Engineer: The target is a STAS-like domain-containing protein from Clostridioides difficile, possibly just one domain of it, and the binder is a nanobody.

Target sequence: MWKIFRNKTIRKKIRTDIINSIKKGEKVIFDFNGVSIISNSFADECFGKILEEMELQTLVNNTEFKDTNDNIRIIIKSVLRKY

Starting nanobody, numbered sequentially along the chain: QVQLQESGGGLVQAGGSLRLSCAASGSDFSLSAMGWYRQAPGKEREFVAGIRWGGRTKYADSVKGRFTISRDNAKNTVYLQMNSLKPEDTAVYYCAVILLVLNIDLLSSPSEYDYWGQGTQVTVSS

Backbone model:
Amino acid sequence: MWKIFRNKTIRKKIRTDIINSIKKGEKVIFDFNGVSIISNSFADECFGKILEEMELQTLVNNTEFKDTNDNIRIIIKSVLRKY
Amino acid sequence: QVQLQESGGGLVQAGGSLRLSCAASGSDFSLSAMGWYRQAPGKEREFVAGIRWGGRTKYADSVKGRFTISRDNAKNTVYLQMNSLKPEDTAVYYCAVILLVLNIDLLSSPSEYDYWGQGTQVTVSS
């Protein structure tokens, strides 16, 4: 089952929900439709700090970042490599 | 430095088969995607096939059912098995890699690829 987190609901407080979904074996989609810009701090709170709870391979293999632009992907990759 | 070494190109008659290989070295490829692109004379470079570390694949419509991409993660090598070749498949075939891929749809986005091989010529004669 795919669980979809859209831009309007992607906030640092949903990190626990994302972690729990992945632990239950669910696949997670982060939908960036209509999103032009994110901050490093937003990406770290939402995605980076997940890596305090799981390995990068586990996160990447159970998620998809859809409809991202190039700058958003650069920021997300930078935040994930930090850990 | 990442190095990509393509092999397996050549001349083949229509209806024949070739297997391309691309060996990658110089980085950690455990979260990577590898892909094949091709460019025929006078045409733009086009996506052929891609595969991410976990085995998920994407194909251009023009090669579905004829080409199969696979990878050997222990050797960091990607393969393109090309069957039922047509003269229209004549092109230089390029291997490319994305070191960390965030979405399977990005396999067909050439700007996402971090490194490119030198290319290998495939010529399909009638």
């Amino acid at each position: 089952m795919w669980k979809i987190f859209r831009n309007k609901t992607i906030r640092k407080k949903i990190r626990t929900d994302i972690i729990n979904s992945i632990k239950k074996g669910e696949k997670v989609i982060f939908d960036f439709n209509g999103v032009s810009i994110i901050s490093n701090s937003f990406a770290d709170e939402c995605f980076g700090k997940i890596l305090e709870e799981m390995e990068l391979q586990t996160l990447v293999n159970n998620t998809e970042f859809k409809d991202t632009n190039d700058n958003i992907r650069i920021i997300i990759k930078s935040v994930l490599r930090k850990y | 430095q990442v190095q990509l070494q393509e092999s397996g190109g050549g001349l083949v008659q229509a209806g024949g088969s070739l297997r391309l290989s691309c060996a990658a070295s110089g980085s950690d490829f455990s979260l990577s995607a590898m892909g094949w692109y091709r460019q025929a004379p006078g045409k733009e470079r086009e996506f052929v096939a891609g595969i991410r570390w976990g085995g998920r694949t994407k194909y251009a419509d023009s090669v579905k059912g004829r080409f199969t991409i696979s990878r050997d993660n222990a050797k960091n090598t990607v393969y393109l098995q090309m069957n039922s070749l047509k003269p229209e498949d004549t092109a230089v075939y390029y291997c490319a890699v994305i070191l960390l891929v965030l979405n399977i749809d990005l396999l067909s986005s050439p700007s996402e690829y971090d490194y490119w091989g030198q290319g290998t010529q495939v010529t399909v004669s009638s």

Where is the site?

Analyst: It spans a target strand, T63 to F65, and helical residues including Q57, V60, R73, I76 and K77. All structures and outcomes here are model predictions, so experiments might show something different.

Engineer: Take L102Q with I104G, in the binder's CDR3. L102 pairs its backbone with target F65 and packs against F65, R73, I76 and K77, while I104's backbone hydrogen-bonds to target E64. Is binding worse or better?

Analyst: Much worse, by prediction, with no reliable pose. Glutamine may be too polar for that largely greasy pocket, and glycine may loosen the loop, but their effects can't be separated.

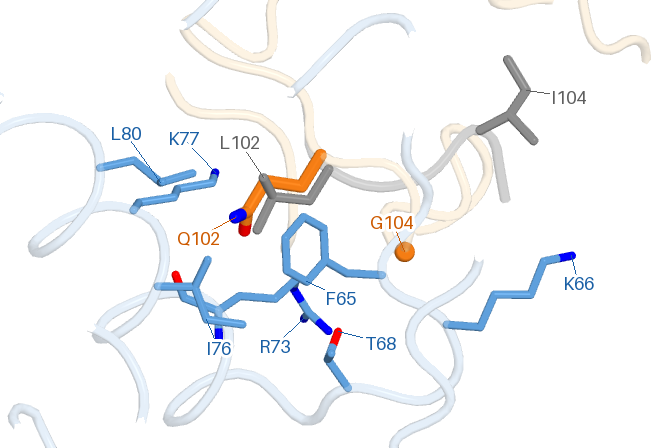
L102Q and I104G overlaid on the earlier pose near target F65, R73, I76 and K77, with old side chains gray, new ones orange and target residues blue. Throughout, dashed lines are the polar contacts of just the one model drawn; the discussion ignores those that don't recur across predictions.

Engineer: Also in CDR3, N103 rests on target F65 and hydrogen-bonds to its backbone, while S109 has no lasting contact. Is N103G with S109N likely to be harmful?

Analyst: No, it is predicted to be highly beneficial, and becomes the working design. G103 only grazes target E64 and F65, and N109 grazes R73. Elsewhere, binder S30 gains contacts with target Q57 and N61, and binder I104 packs against E64. Glycine may let the loop settle better, though either substitution could be responsible.

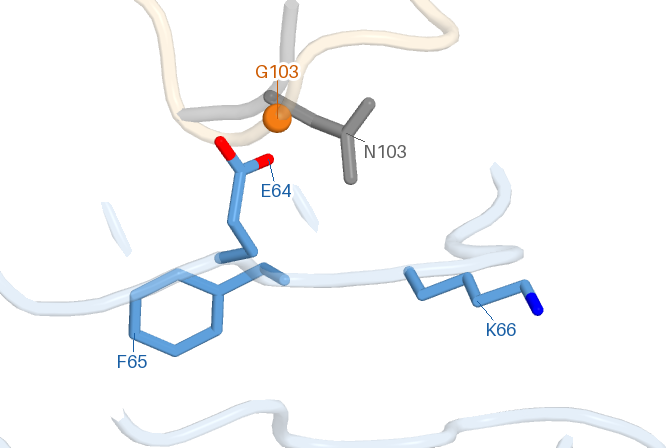
N103G beside target E64, F65 and K66.

Engineer: That S30, in CDR1, hydrogen-bonds to target Q57 and, through its backbone, N61. R56 in CDR2 lies against target W2 and forms a salt bridge with E64. Give me a call on S30L with R56K: keep or cut?

Analyst: Cut; predicted binding falls sharply, and no convincing pose emerges. Lysine keeps the charge, while leucine adds bulk and removes a hydroxyl, so I suspect S30L without being able to isolate it.

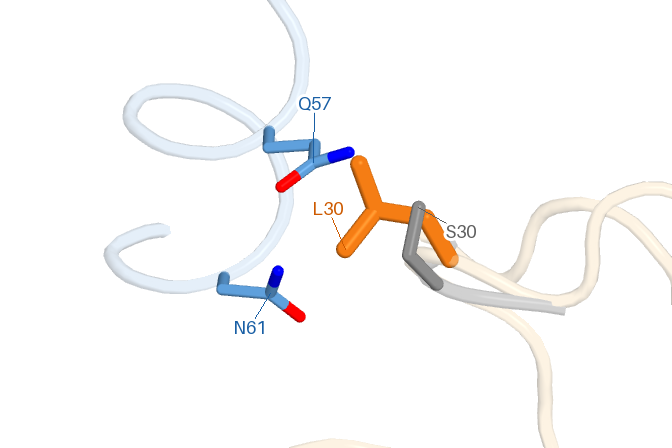
S30L overlaid on the earlier pose, by target Q57 and N61.

Engineer: How would L102M with D105E change the interaction? L102 fills its pocket by target F65, and D105, also in CDR3, hydrogen-bonds to the backbone of target D67 despite their like charges.

Analyst: It would greatly weaken it in the model, leaving the pose uncertain. Flexible methionine may fit less snugly than branched leucine, or the longer glutamate may lose that hydrogen bond while staying negative.

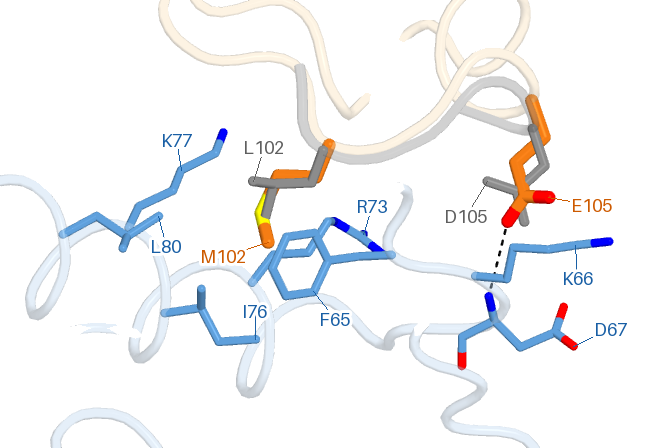
L102M and D105E near target F65, D67, R73 and I76.

Engineer: G103 grazes target E64 and F65. E112 in CDR3 packs against target R73 and forms a salt bridge with it, though acidic D70 is close. Is G103N with E112G a stronger binder than the working design, or a weaker one?

Analyst: A far weaker one, as predicted, without a dependable pose. The starting design docks with N103, so losing the salt bridge plausibly contributes, perhaps on top of undoing a helpful glycine.

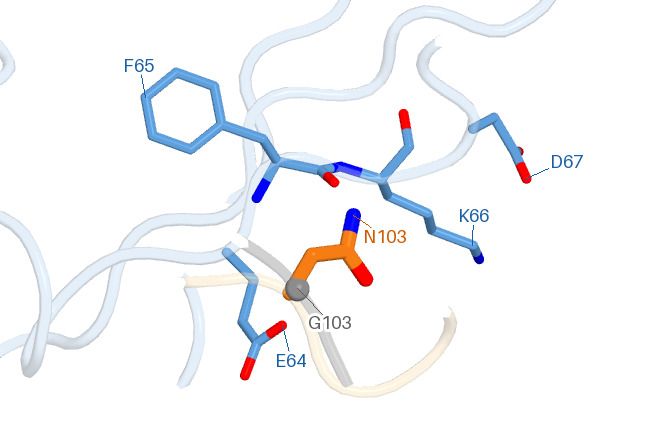
G103N overlaid on the earlier pose, along target E64 to D67.

Engineer: State how L102H alone alters the interaction, given leucine's packing against target F65, R73, I76 and K77.

Analyst: The predicted interaction is severely diminished, and the binder finds no clear placement. This variant isolates position 102. Histidine's flat, polar ring probably suits neither the shape nor the hydrophobic lining of the pocket.

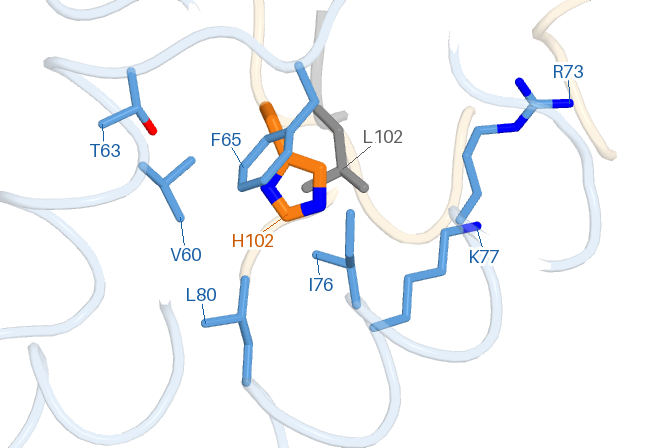
L102H among target F65, R73, I76, K77 and L80.

Engineer: R52 in CDR2 hydrogen-bonds to the backbone of target V60 and forms a salt bridge with E64. Is binding worse or better with R52Y?

Analyst: Much worse in the prediction, with no trustworthy pose. Arginine's long, positive side chain can serve both a backbone carbonyl and a carboxylate, which tyrosine likely cannot.

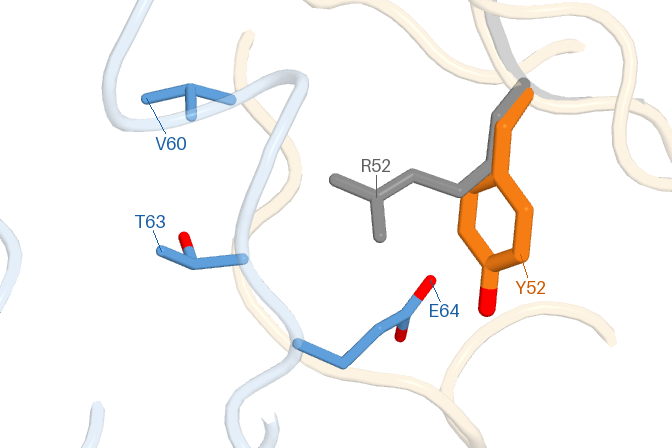
R52Y overlaid on the earlier pose, near target V60, T63 and E64.

Engineer: Is S30D with E112Y likely to be harmful? S30 engages target Q57 and N61, and E112 pairs with target R73.

Analyst: Yes, likely very harmful; the modelled complex doesn't settle. Tyrosine gives up the salt bridge, and aspartate puts a charge where a neutral hydroxyl sat. Either might be enough.

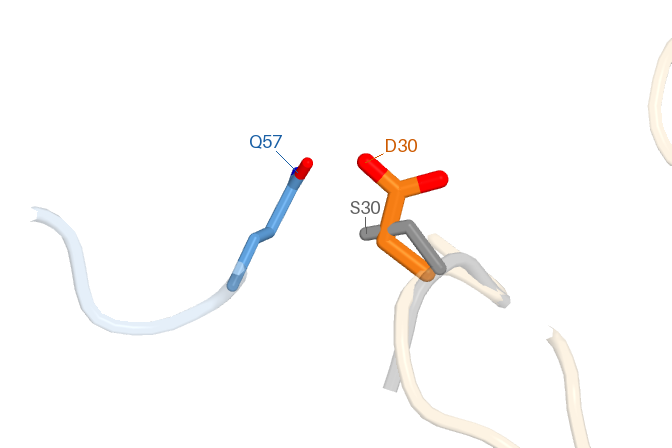
S30D overlaid on the earlier pose, next to target Q57.

Engineer: R52 holds target V60 and E64, and L102 sits against target F65 and I76. Keep or cut R52S with L102F?

Analyst: Cut; computed binding worsens greatly, with no credible pose. Serine is short and uncharged, and phenylalanine, though hydrophobic, may be too bulky. Both positions are sensitive on their own, so the blame is unresolved.

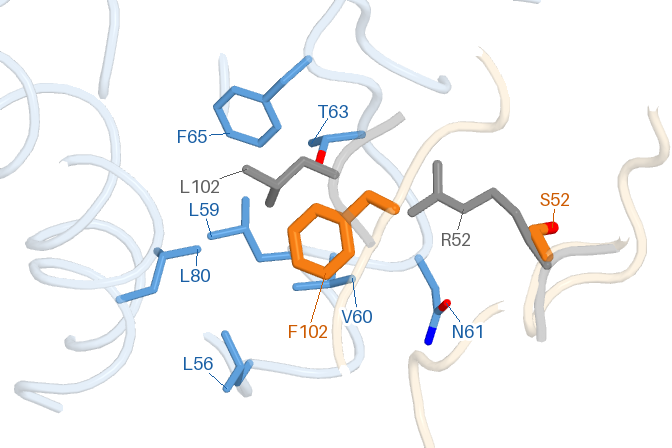
L102F and R52S overlaid on the earlier pose, near target V60, T63, F65 and L80.

Engineer: L106 in CDR3 leans on target R73. How would L106A change the interaction?

Analyst: It likely wouldn't change it, so the working design keeps leucine. A106 has no persistent contact, while binder E112 gains a salt bridge with target K77. The leucine's packing may be worth little, or the new bridge may compensate.

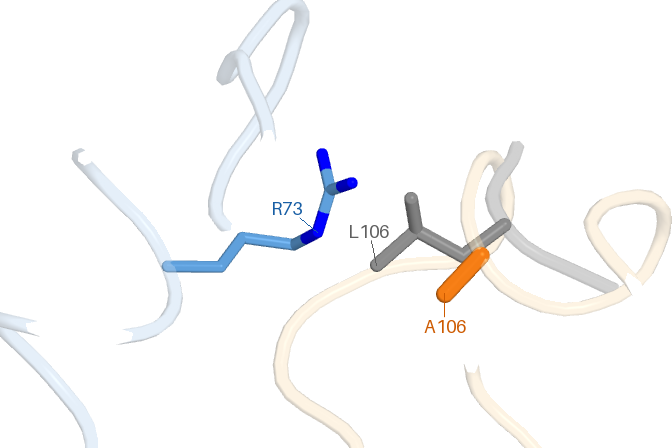
L106A beside target R73.

Engineer: D28 in CDR1 only brushes target Q57. Is the D28H variant stronger or weaker?

Analyst: A stronger binder by prediction, and the new working design. H28 makes no steady contact, so direct interactions don't explain the gain. Binder D105 does lose its unfavorable approach to target D67, which might reflect a small shift in the pose.

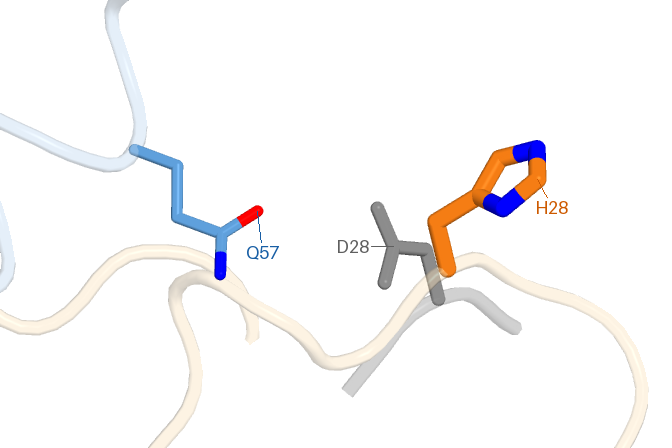
D28H near target Q57.

Engineer: L100 in CDR3 packs against target V60 and K77, with a backbone hydrogen bond to K77, and L102 occupies its pocket. State how L100I with L102Q alters the interaction.

Analyst: It is predicted to be greatly diminished, with no well-defined pose. Both variants carrying Q102 fare this way, which points to polarity in the pocket and tells us little about isoleucine at 100.

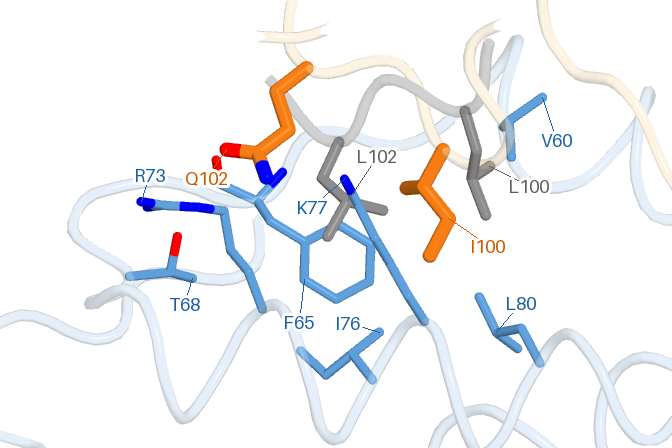
L102Q and L100I near target V60, F65, I76 and K77.

Engineer: L31 in CDR1 packs against target L56, Q57 and V60. The binder's R56 touches target W2 and pairs with E64. Is binding worse or better with L31T and R56T?

Analyst: Better, as modelled, and both enter the working design. T31 keeps the same partners, while T56 has no lasting contact. The smaller threonine may fit more comfortably against the helix, though this pair alone can't assign credit.

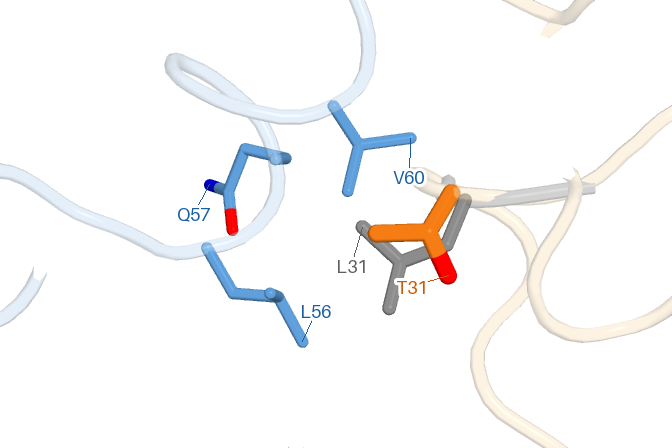
L31T against target L56, Q57 and V60.

Engineer: In CDR2, G54 skims target N61, and T56 sits clear of the target. Is G54S with T56R likely to be harmful?

Analyst: No, likely neutral, and neither is carried forward. S54 still just skims N61, and R56 regains target W2 and the E64 salt bridge. Those contacts seem to add little, unless the serine offsets them.

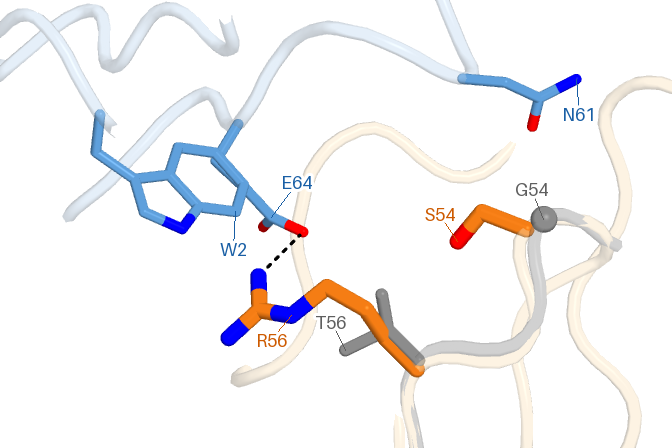
T56R and G54S near target W2, N61 and E64.

Engineer: Then give me a call on T56R alone, replacing that uninvolved threonine: keep, cut, or indifferent?

Analyst: Indifferent; predicted binding is flat, and T56 stays. Arginine again reaches target W2 and E64, perhaps redundantly, since binder R52 already pairs with E64. That suggests L31T supplies the earlier gain.

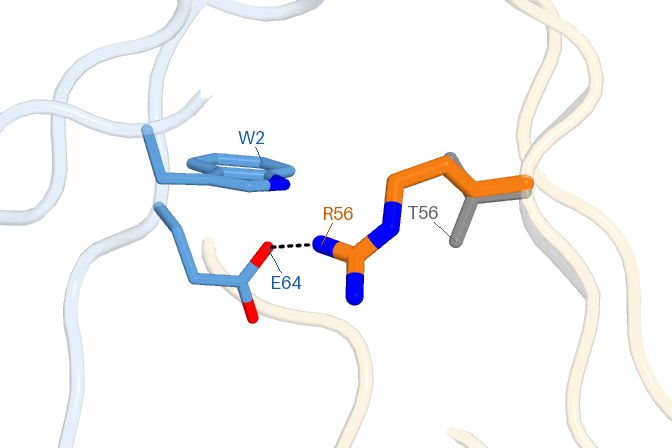
T56R with target W2 and E64.

Engineer: T31 nestles against target L56, Q57 and V60, and V101 in CDR3 brushes V60. How would T31L with V101L change the interaction?

Analyst: It would weaken it, by prediction, so both are dropped. L31 has no steady contact, and L101 still only brushes V60. Binder S30, R52 and L100 lose hydrogen bonds to target N61, V60 and K77, respectively, although L100 gains target L56 and binder E112 gains K77. The added bulk may nudge the binder out of position.

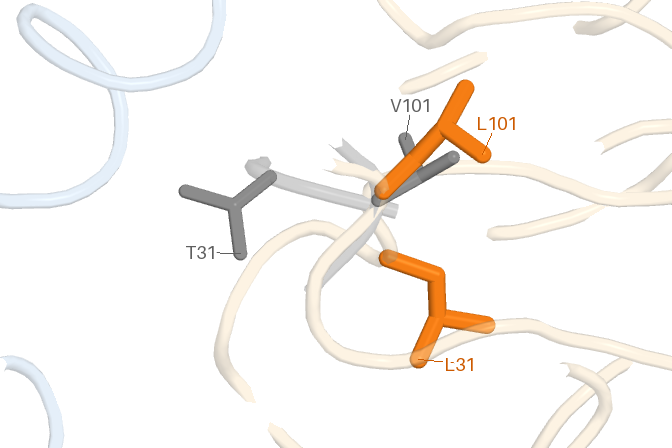
T31L and V101L with the old binder overlaid on the new pose, where no target residue is near enough to draw.

Engineer: Neither T56 nor P110, in CDR3, keeps contact with the target. Is T56R with P110E stronger or weaker?

Analyst: Neither; it is predicted to bind equivalently, and the working design stands. R56 recovers target W2 and E64, while E110 makes no steady contact. Binder E112 gains a salt bridge to target K77, and binder R52 loses a hydrogen bond to T63's backbone. Both substituted positions look peripheral.

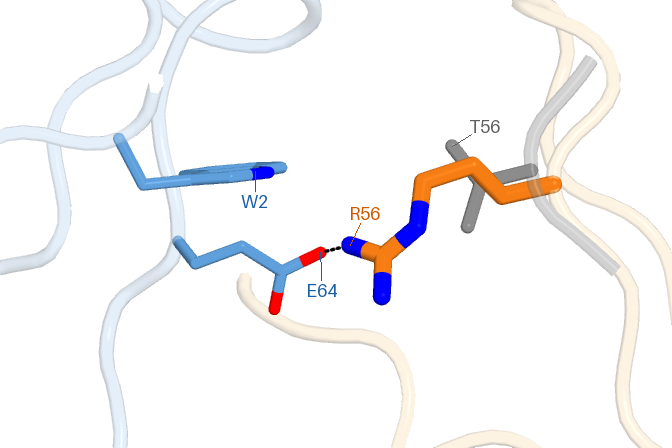
T56R alongside target W2 and E64.

Engineer: T31 packs against target L56, Q57 and V60, and L106 against target R73. State how T31L with L106D alters the interaction.

Analyst: It is sharply diminished in the model, with no reliable pose. Leucine at 31 is compatible with docking in earlier designs, so aspartate probably adds a cost. Although R73 is positive, the new acid might be repelled by binder D105 or E112.

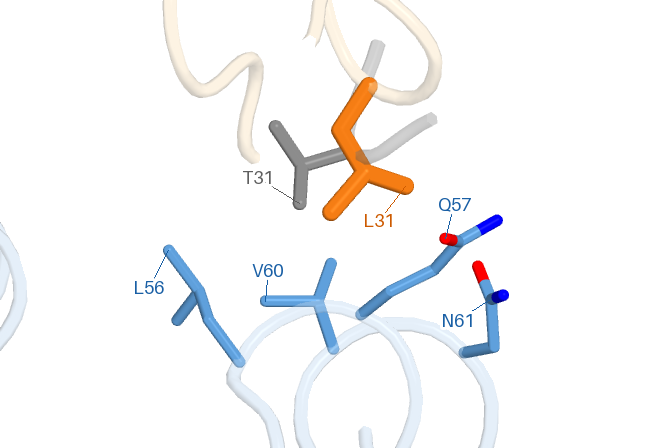
T31L near target L56, Q57, V60 and N61.

Engineer: Which design comes out best overall?

Analyst: The one carrying D28H, L31T, R56T, N103G and S109N. It is predicted to bind far better than the start, with a confidently modelled interface.

Its sequence: QVQLQESGGGLVQAGGSLRLSCAASGSHFSTSAMGWYRQAPGKEREFVAGIRWGGTTKYADSVKGRFTISRDNAKNTVYLQMNSLKPEDTAVYYCAVILLVLGIDLLSNPSEYDYWGQGTQVTVSS

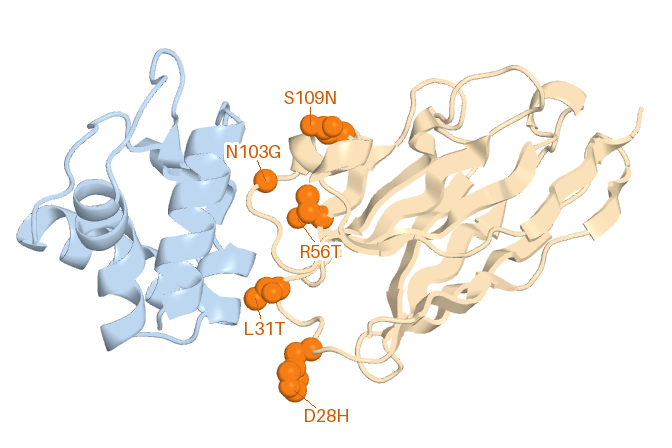
The final complex, with the target pale blue, the binder pale orange and side chains that differ from the start as orange spheres.

Engineer: So what does this target want from a binder?

Analyst: The predictions favor leucine at binder position 102, pairing its backbone with target F65 and packing among F65, R73, I76 and K77. They also favor arginine at 52, reaching target E64 and the V60 and T63 backbones. These have the clearest support, from single substitutions.

Around them, the favored design places binder L100 against target V60, K77 and R81, I104 against E64, and an acid at 112 against R73. Small polar residues, the binder's S30 and T31, suit the helical surface around target Q57. Glycine at 103 and asparagine at 109 are supported as a pair, and histidine is preferred to aspartate at 28 for unclear reasons.

The predictions argue against replacing L102 or R52 and, less certainly because the substitutions come in pairs, against bulk or negative charge at 30, losing the acid at 112, or adding one at 106. Alanine at 106 is tolerated, while a second arginine for target E64, at binder position 56, brings no predicted gain.